# Antibody mutations against an integration host factor-like protein

The target is an integration host factor-like helix-two turn-helix domain-containing protein from Micrococcaceae.

Target sequence: MALRPLTDDERAAAREKATRARTARADVKKGLRERRMTVAQILERADQEEAVSRLKVSDLLESTPGIGKVRSAAIMEEIGIARTRRLRGLGVHQRKALIEYLDR

Starting antibody Fv, numbered sequentially along each chain: VH: QVQLQESGPGLVKPSQTLSLTCSFSGFPAFSRMLGFGWIRQPSGKGLEWLAHINYKDEKYYNPSLKSRLTISKDTSKNQVSLKITSVTAADTAVYFCAHLRVGGLDFDYWGQGTLVTVSS VL: DIQMTQSTSSLSASVGDRVTITCRASQSIYDELNWYQQKPGKAVKLLIYYADDLQSGVPSRFSGSGSGTDYTLTISSLQQEDFATYFCQQGYSLPLTFGQGTKLEIK

Predicted complex (target, then binder):
């Protein structure tokens, strides 16, 4: 079955969806960086918003005040979370441990 | 770098208490979530989880050993201990300590094991 | 209690072979499945955690897959040092339980 080209309207809708996804992820990272949101709140939002669910765990950690790339990697190694894991892919125990580590 | 080493009595008589110690080292000083468990393996048989203790000092025991187990952690000595009361020949095994991660309840570093024989 | 079953207790293979080892849980464990390698006189080694995540320092010829109740460990091209016993273990609920092991032997 041959692929059909997207219409101009379909291409515009895809661009708008991509922009909203980037904006949503930037918003939660900014909220965490500014201490206006907790990790628990962001994970709860990820359950409701696909764009947030696709955020990398490392990107979330690196948006936390005081946590850079080295410390982010060390936290993920200590808990047992793979470097490429996204929020939607967190297991029950990984999710709980991440909240307990960061929202203290 | 991470190292775990079990120490035990080698031979224990039936009805006595088996005491095991695990010395650990090489974890980063900033580690916050150190958990440890004990696993045993009778000769030619599979692995059996016995107990673990997490970073909050919460203790979990295999119910099949009916409260014969006591696990403790002394971070000032870098040690984890296990006691098994009222031992029988069924407790003859190699005993391992291992570091337990909270994210998947996986044992990412193990000691080499120590053989304990229960013999009358 | 969640019973972990490795239906094959022993498996013979040659260097270079692709090998699969299977593990079945008595109920869904939601990818909380770990794989270990054991050699006599050596510390047990974690290979795979959370069903398909490769532990640091483990060669890329090892991989994990599966979901629900059925999980597999694959060695894509068997090496001499891979002859060992392999155990699965579930981390979903207590008591933590292991499969009975699959011994991989040289043919």
């Amino acid at each position: 079955m041959a692929l059909r080209p997207l219409t101009d309207d379909e291409r515009a809708a895809a661009r708008e969806k991509a922009t909203r996804a980037r904006t949503a992820r930037a918003d939660v990272k900014k909220g965490l960086r500014e201490r206006r949101m907790t990790v628990a709140q962001i994970l709860e939002r990820a359950d409701q918003e696909e764009a947030v669910s696709r955020l990398k765990v490392s990107d979330l950690l690196e948006s936390t005040p005081g946590i850079g790339k080295v410390r982010s990697a060390a936290i993920m190694e200590e808990i047992g979370i793979a470097r490429t894991r996204r929020l939607r892919g967190l297991g029950v125990h990984q999710r709980k441990a991440l909240i307990e580590y960061l929202d203290r | 770098q991470v190292q775990l080493q079990e120490s035990g009595p080698g031979l224990v008589k039936p009805s006595q208490t088996l005491s095991l110690t695990c010395s650990f080292s090489g974890f980063p000083a900033f580690s916050r979530m150190l958990g440890f468990g004990w696993i045993r393996q009778p000769s030619g048989k599979g692995l059996e989880w016995l107990a673990h203790i997490n970073y909050k000092d919460e203790k979990y025991y295999n119910p099949s050993l009916k409260s014969r187990l006591t696990i403790s952690k002394d971070t000032s000595k870098n040690q984890v201990s296990l006691k098994i009361t009222s031992v029988t020949a069924a407790d003859t095994a190699v005993y391992f300590c291992a570091h337990l991660r909270v994210g998947g309840l996986d044992f990412d570093y193990w000691g080499q094991g120590t053989l304990v024989t229960v013999s009358s | 209690d969640i019973q972990m079953t490795q239906s094959t207790s022993s498996l013979s293979a040659s260097v270079g072979d692709r090998v699969t080892i299977t593990c079945r849980a008595s109920q869904s464990i939601y990818d909380e499945l770990n794989w270990y390698q054991q050699k006599p006189g050596k510390a047990v080694k974690l290979l795979i955690y959370y069903a398909d995540d490769l532990q640091s320092g483990v060669p890329s010829r090892f991989s994990g897959s599966g979901s629900g109740t059925d999980y597999t460990l694959t060695i894509s091209s068997l090496q001499q040092e891979d002859f060992a016993t392999y155990f699965c273990q579930q981390g979903y609920s207590l008591p933590l339980t292991f499969g009975q092991g699959t011994k991989l032997e040289i043919k």

All structures and outcomes here are computed, and none has been checked by experiment.

## Candidate 1

Problem: Heavy-chain Phe30 rests against target Ala74, and heavy-chain Tyr55 hydrogen-bonds to target Glu100. What follows from mutating phenylalanine 30 to tyrosine and tyrosine 55 to threonine?

Solution: The candidate comes out far behind in the prediction, with no reliable pose, so the starting design remains the template. Threonine is probably too short to reach Glu100, though the two mutations are not separated here.

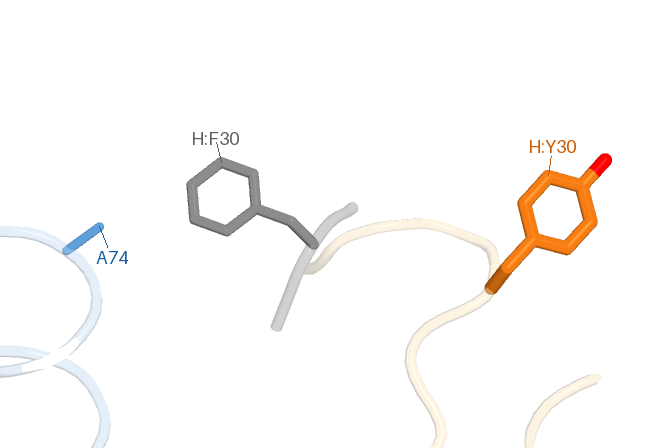
Heavy-chain phenylalanine 30 (gray) to tyrosine (orange), overlaid on the template's pose beside target Ala74 (blue). Throughout, dashed lines are the polar contacts of just the one model drawn; the text goes by what most predictions agree on, which may be fewer bonds.

## Candidate 2

Problem: Heavy-chain Leu105, in CDR-H3, lies against target His93. How does leucine 105 to tyrosine fare?

Solution: It comes out ahead in the prediction and becomes the template. Tyr105 meets the same histidine, and its flat ring plausibly fits against the imidazole better than a branched side chain does.

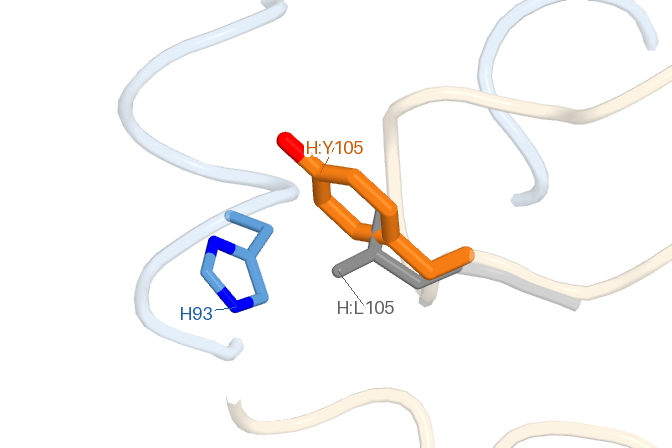
Heavy-chain leucine 105 to tyrosine, with target His93.

## Candidate 3

Problem: In the template, light-chain Asp52 only grazes target Arg85, while light-chain Tyr92 hydrogen-bonds through its backbone to target His93. What do aspartate 52 to tyrosine and tyrosine 92 to leucine do?

Solution: The prediction puts the pair ahead, and both are carried forward. Leu92 keeps the backbone bond, which needs no aromatic ring, and Tyr52 makes no lasting target contact. These contacts do not explain the gain.

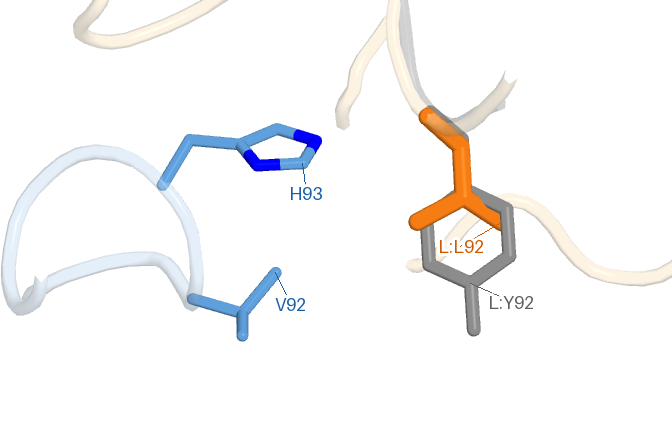
Light-chain tyrosine 92 to leucine, with target Val92 and His93.

## Candidate 4

Problem: Heavy-chain Ser31 brushes target Glu78. Heavy-chain Arg32 bonds through its backbone to Glu78, leans on target Tyr101 and hydrogen-bonds to that residue's backbone, but sits near the like charges of target Arg71 and Arg104. What about serine 31 to glycine with arginine 32 to leucine?

Solution: This candidate falls far behind in the prediction. Leu32 touches target Ala74, Glu78 and Tyr101 but makes neither hydrogen bond, and Gly31 has no stable contact. Despite new contacts elsewhere, heavy-chain Met33 loses its packing against Glu78 and Tyr101. Lost bonds and a looser CDR-H1 may outweigh the relief from charge repulsion.

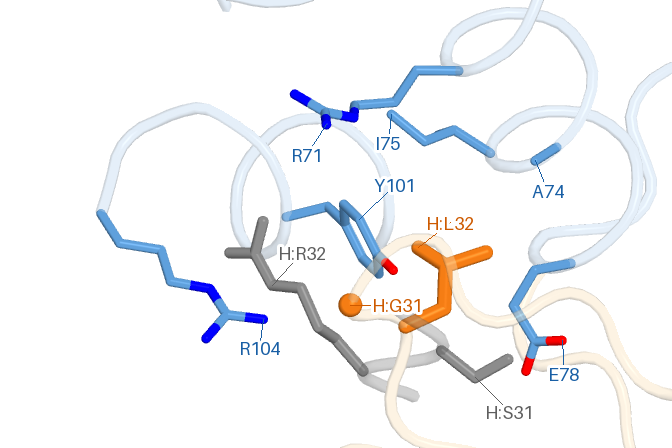
Heavy-chain arginine 32 to leucine and serine 31 to glycine, with target Arg71, Ala74, Glu78, Tyr101 and Arg104.

## Candidate 5

Problem: Heavy-chain Leu34 hardly reaches target Glu78, and heavy-chain Val102 sits against target Ala97. Where do leucine 34 to tyrosine and valine 102 to threonine leave the design?

Solution: It comes out behind in the prediction, and the template stands. Tyr34 still only brushes Glu78, and Thr102 skims target Ile79, His93 and Ala97. Heavy-chain Tyr55 loses its bond to target Glu100, suggesting a shift in the neighbouring loops that either mutation could cause.

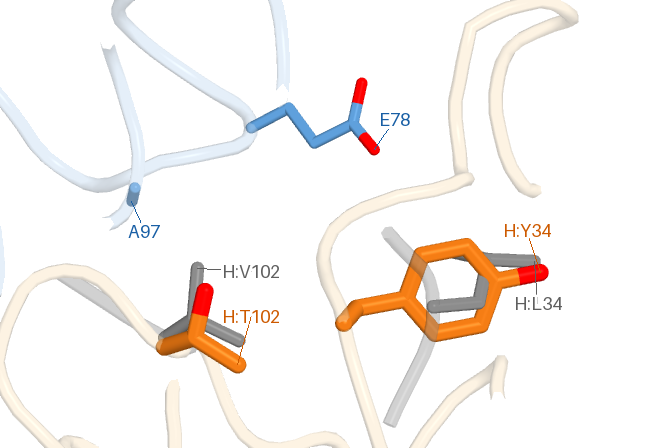
Heavy-chain valine 102 to threonine and leucine 34 to tyrosine, with target Glu78 and Ala97.

## Candidate 6

Problem: Heavy-chain Gly103 forms backbone-to-backbone hydrogen bonds with target Ile79 and Gln94. Heavy-chain Ser31 grazes target Glu78, and heavy-chain Tyr109 has no regular target partner. What results from serine 31 to threonine, glycine 103 to aspartate and tyrosine 109 to asparagine?

Solution: The trio lands far behind in the prediction, without a dependable pose. A side chain at 103 could obstruct the close approach of the backbones, although the other mutations may contribute.

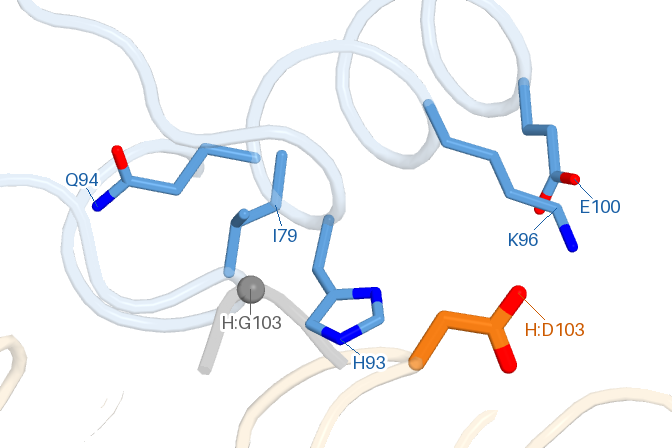
Heavy-chain glycine 103 to aspartate, overlaid on the template's pose with target Ile79, His93 and Gln94.

## Candidate 7

Problem: Heavy-chain Phe30 contacts target Ala74, and heavy-chain Tyr105 contacts target His93. What is the effect of phenylalanine 30 to tyrosine with tyrosine 105 to phenylalanine?

Solution: The prediction is about level, so the template is kept. Phe105 still lies against His93, suggesting that the ring matters more than the hydroxyl. Tyr30 lightly touches target Glu78 and Tyr101. Its apparent tolerance points to heavy-chain Thr55 as the likelier trouble in candidate 1.

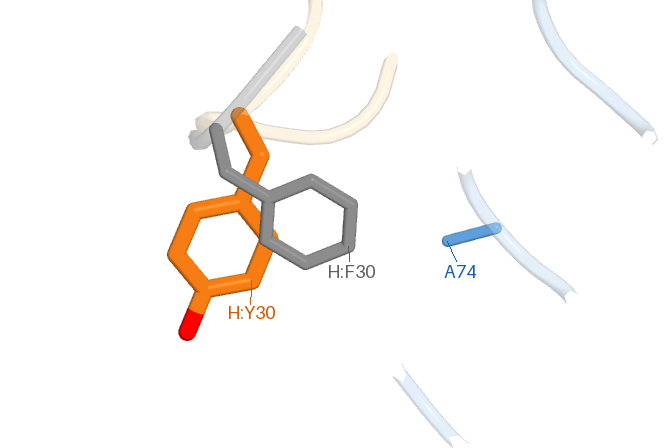
Heavy-chain phenylalanine 30 to tyrosine, with target Ala74.

## Candidate 8

Problem: Heavy-chain Ser31 has marginal contact with target Glu78, and the backbone of light-chain Leu92 bonds to target His93. How do serine 31 to isoleucine and leucine 92 to isoleucine compare with the template?

Solution: They come out far behind in the prediction, and no convincing pose emerges. Isoleucine branches next to the backbone and might distort either loop. Every candidate that replaces Ser31 does poorly, but none replaces it alone.

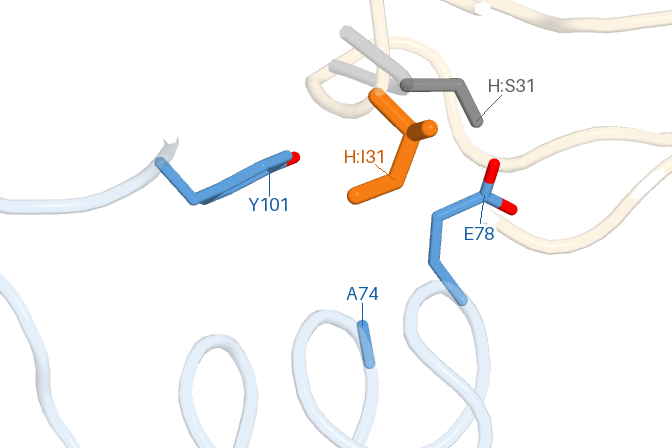
Heavy-chain serine 31 to isoleucine, with target Ala74, Glu78 and Tyr101.

## Candidate 9

Problem: Heavy-chain Arg32 engages target Glu78 and Tyr101. Heavy-chain Arg101 bonds to the backbone of target Glu77 and lies across Ile79 and Gly80. The backbone of light-chain Gly91 bonds to target His93. What comes of arginine 32 to serine, arginine 101 to tyrosine and glycine 91 to arginine?

Solution: The prediction places this candidate far behind and settles on no trustworthy pose. Three hydrogen-bonding positions change together, so the damage cannot be assigned to one.

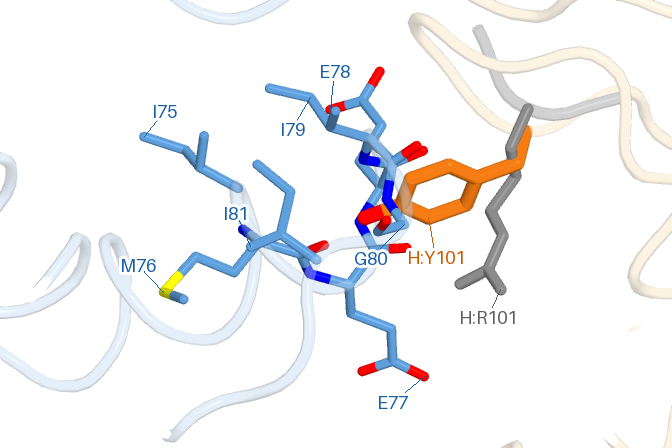
Heavy-chain arginine 101 to tyrosine, overlaid on the template's pose with target Glu77, Ile79 and Gly80.

## Candidate 10

Problem: Heavy-chain Val102 rests on target Ala97, while heavy-chain Asp106 and light-chain Asp31 lack consistent target contacts. What happens with valine 102 to glutamine, aspartate 106 to serine and aspartate 31 to glycine?

Solution: The candidate comes out ahead in the prediction, and all three mutations enter the template. Gln102 only skims target Ile79, His93 and Ala97, and the other two remain without steady partners. Light-chain Tyr50, however, gains a bond to the backbone of target Gly89 and packing against target Gln94. The benefit may therefore be indirect, with no single mutation creditable.

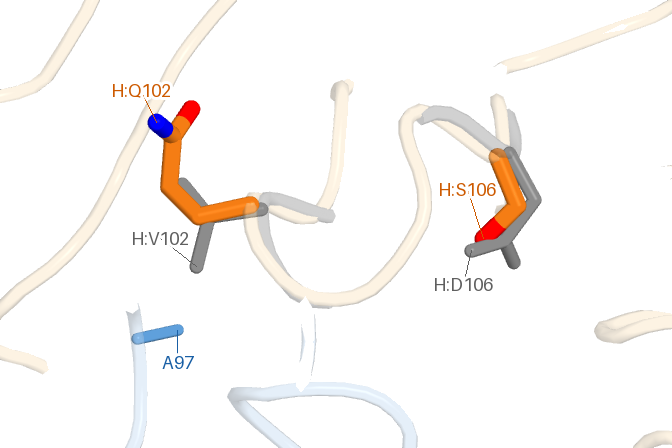
Heavy-chain valine 102 to glutamine and aspartate 106 to serine, with target Ala97.

## Candidate 11

Problem: Light-chain Tyr49, a framework residue, covers target Gly80. Light-chain Tyr50 fits against target Arg85, Gly91 and Gln94 and bonds to the backbones of target Gly89 and Gly91. How do tyrosine 49 to leucine and tyrosine 50 to tryptophan fare?

Solution: They finish far behind in the prediction, with the pose uncertain. Tryptophan is bulkier and lacks tyrosine's hydroxyl, so it probably fits this target loop poorly. Losing the ring at 49 may add to the cost.

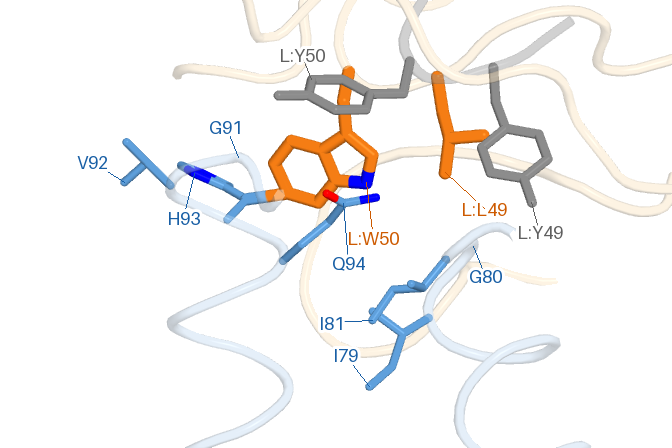
Light-chain tyrosine 50 to tryptophan and tyrosine 49 to leucine, with target Gly80, Gly91 and Gln94.

## Candidate 12

Problem: Light-chain Asp53 touches target Ala82 and forms a salt bridge with target Arg85, while light-chain Tyr49 meets target Gly80. What do tyrosine 49 to phenylalanine and aspartate 53 to arginine bring?

Solution: The candidate comes out far behind in the prediction and cannot be placed reliably. Charge reversal is the likelier cause, since it would replace attraction to Arg85 with repulsion.

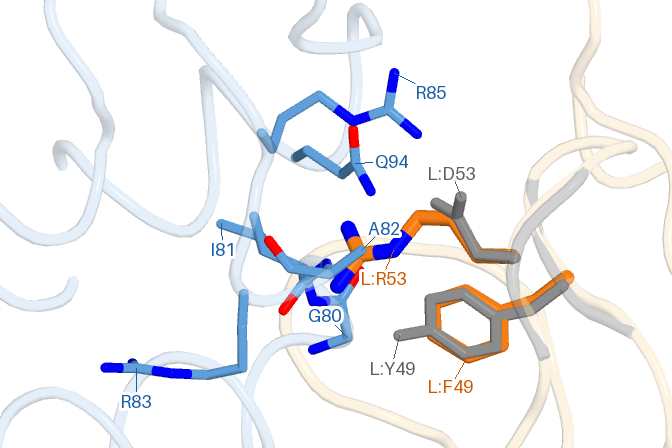
Light-chain aspartate 53 to arginine and tyrosine 49 to phenylalanine, overlaid on the template's pose with target Gly80, Ala82 and Arg85.

## Candidate 13

Problem: Heavy-chain Arg101 lies along target Ile79 and Gly80 and bonds to the backbone of target Glu77. What does arginine 101 to threonine do alone?

Solution: It drops the design far behind in the prediction. Thr101 merely brushes target Glu78 and Ile79, and heavy-chain Met33 loses its packing against target Glu100. Threonine seems too short to supply either arginine's packing or its hydrogen bond.

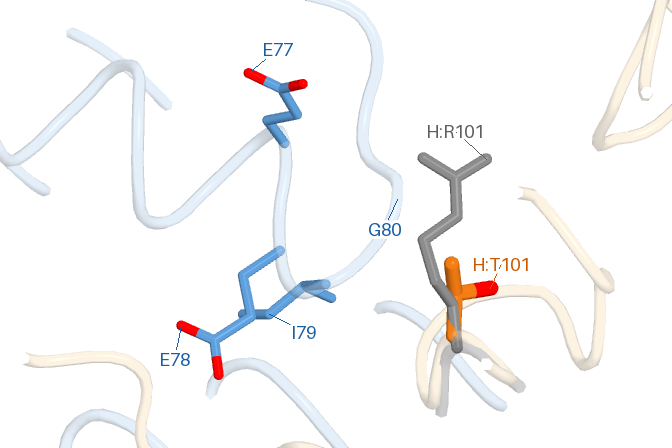
Heavy-chain arginine 101 to threonine, with target Glu77, Glu78, Ile79 and Gly80.

## Candidate 14

Problem: Heavy-chain Gly104 just reaches target His93, and heavy-chain Ser106 has no stable target contact. What follows from glycine 104 to asparagine and serine 106 to aspartate?

Solution: Ahead in the prediction, this candidate becomes the template. Asn104 hydrogen-bonds to target Gln94 and the backbone of target Gly80, a role suited to an amide that can both donate and accept. The restored Asp106 has no steady target partner, so Asn104 is the likelier contributor, though it is not tested alone.

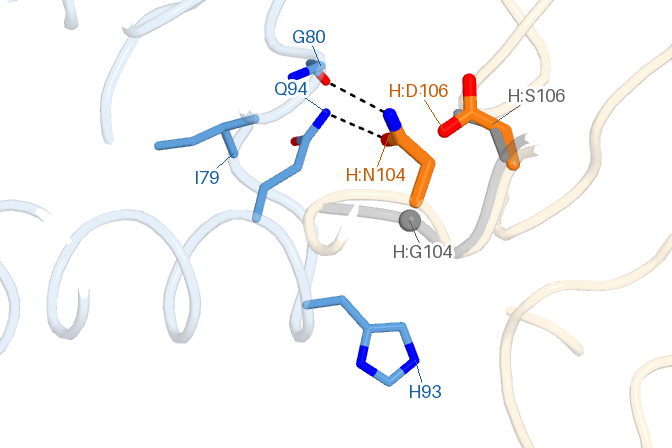
Heavy-chain glycine 104 to asparagine and serine 106 to aspartate, with target Gly80, His93 and Gln94.

## Candidate 15

Problem: Heavy-chain Arg101 contacts target Glu77, Ile79 and Gly80, and light-chain Tyr50 contacts target Arg85, Gly89, Gly91 and Gln94. What about arginine 101 to lysine with tyrosine 50 to isoleucine?

Solution: The pair comes out far behind in the prediction. Lys101 keeps the Glu77 backbone bond and adds a salt bridge there, though it stops packing against Ile79. Ile50 retains only a faint touch on Gln94, and light-chain Tyr49 loses its packing against Gly80. Removing Tyr50 probably costs more than the salt bridge returns.

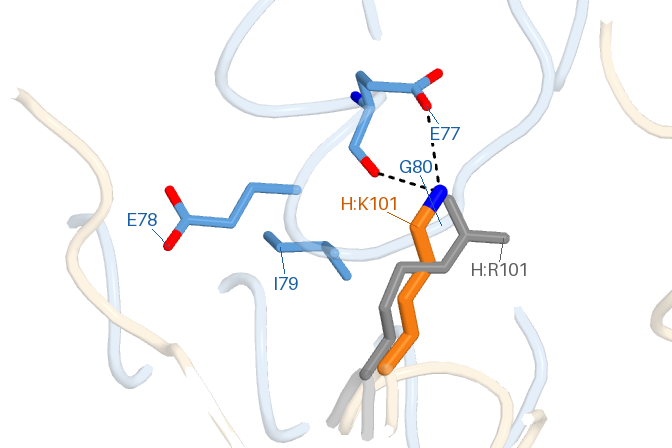
Heavy-chain arginine 101 to lysine, with target Glu77, Ile79 and Gly80.

## Candidate 16

Problem: Heavy-chain Gly103 pairs its backbone with those of target Ile79 and Gln94. How does glycine 103 to arginine fare?

Solution: This single mutation sends the design far behind in the prediction, leaving no credible pose. Together with candidate 6, it suggests that the site lacks room for a side chain of either charge, or needs glycine's backbone flexibility.

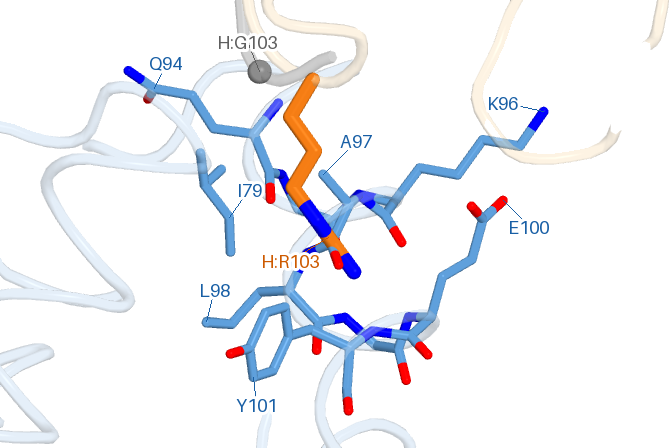
Heavy-chain glycine 103 to arginine, overlaid on the template's pose with target Ile79, Gln94 and Ala97.

## Candidate 17

Problem: Light-chain Tyr49 rests on target Gly80. What does tyrosine 49 to phenylalanine do by itself?

Solution: It comes out roughly even in the prediction, and the template stays. Phe49 lies against target Gly80 and Ile81, so the hydroxyl appears dispensable. This supports charge reversal as the problem in candidate 12.

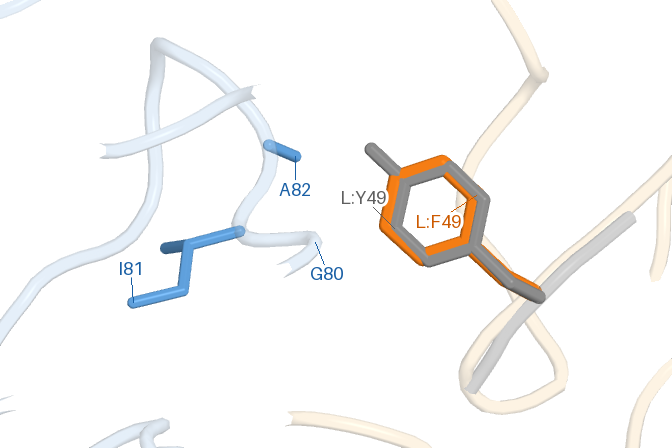
Light-chain tyrosine 49 to phenylalanine, with target Gly80, Ile81 and Ala82.

## The final design

Candidate 14 is the overall best, far ahead of the start in the prediction and with a confidently modelled interface. Its heavy-chain mutations are valine 102 to glutamine, glycine 104 to asparagine and leucine 105 to tyrosine. Its light-chain mutations are aspartate 31 to glycine, aspartate 52 to tyrosine and tyrosine 92 to leucine.

Final sequence: VH: QVQLQESGPGLVKPSQTLSLTCSFSGFPAFSRMLGFGWIRQPSGKGLEWLAHINYKDEKYYNPSLKSRLTISKDTSKNQVSLKITSVTAADTAVYFCAHLRQGNYDFDYWGQGTLVTVSS VL: DIQMTQSTSSLSASVGDRVTITCRASQSIYGELNWYQQKPGKAVKLLIYYAYDLQSGVPSRFSGSGSGTDYTLTISSLQQEDFATYFCQQGLSLPLTFGQGTKLEIK

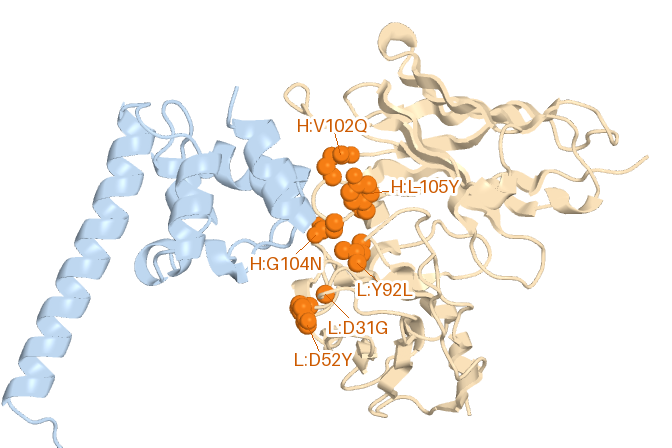
The final complex, with the target pale blue, the binder pale orange and side chains that differ from the start as orange spheres.

## What this target wants

The predictions favor a CDR-H3 that hydrogen-bonds to the target's backbone from Glu77 to Gly80 and at Gln94. That means a long, basic residue at heavy-chain 101, glycine at 103, probably asparagine at 104, and an aromatic ring at 105 against target His93. Alongside, heavy-chain Arg32 and Met33 hold target Glu78 and Tyr101, while heavy-chain Tyr55 reaches target Glu100.

The favored light-chain residues are an aromatic at 49 over target Gly80, tyrosine at 50 for the backbone of target Gly89 and Gly91, and an acid at 53 facing target Arg85. The backbones of light-chain Gly91 and Leu92 also bond to target His93.

The predictions argue most directly against adding a side chain at heavy-chain 103 or shortening heavy-chain 101 to threonine. Combined mutations also warn against replacing light-chain Tyr50, putting a positive charge at light-chain 53, or disturbing heavy-chain Ser31, Arg32 and Tyr55.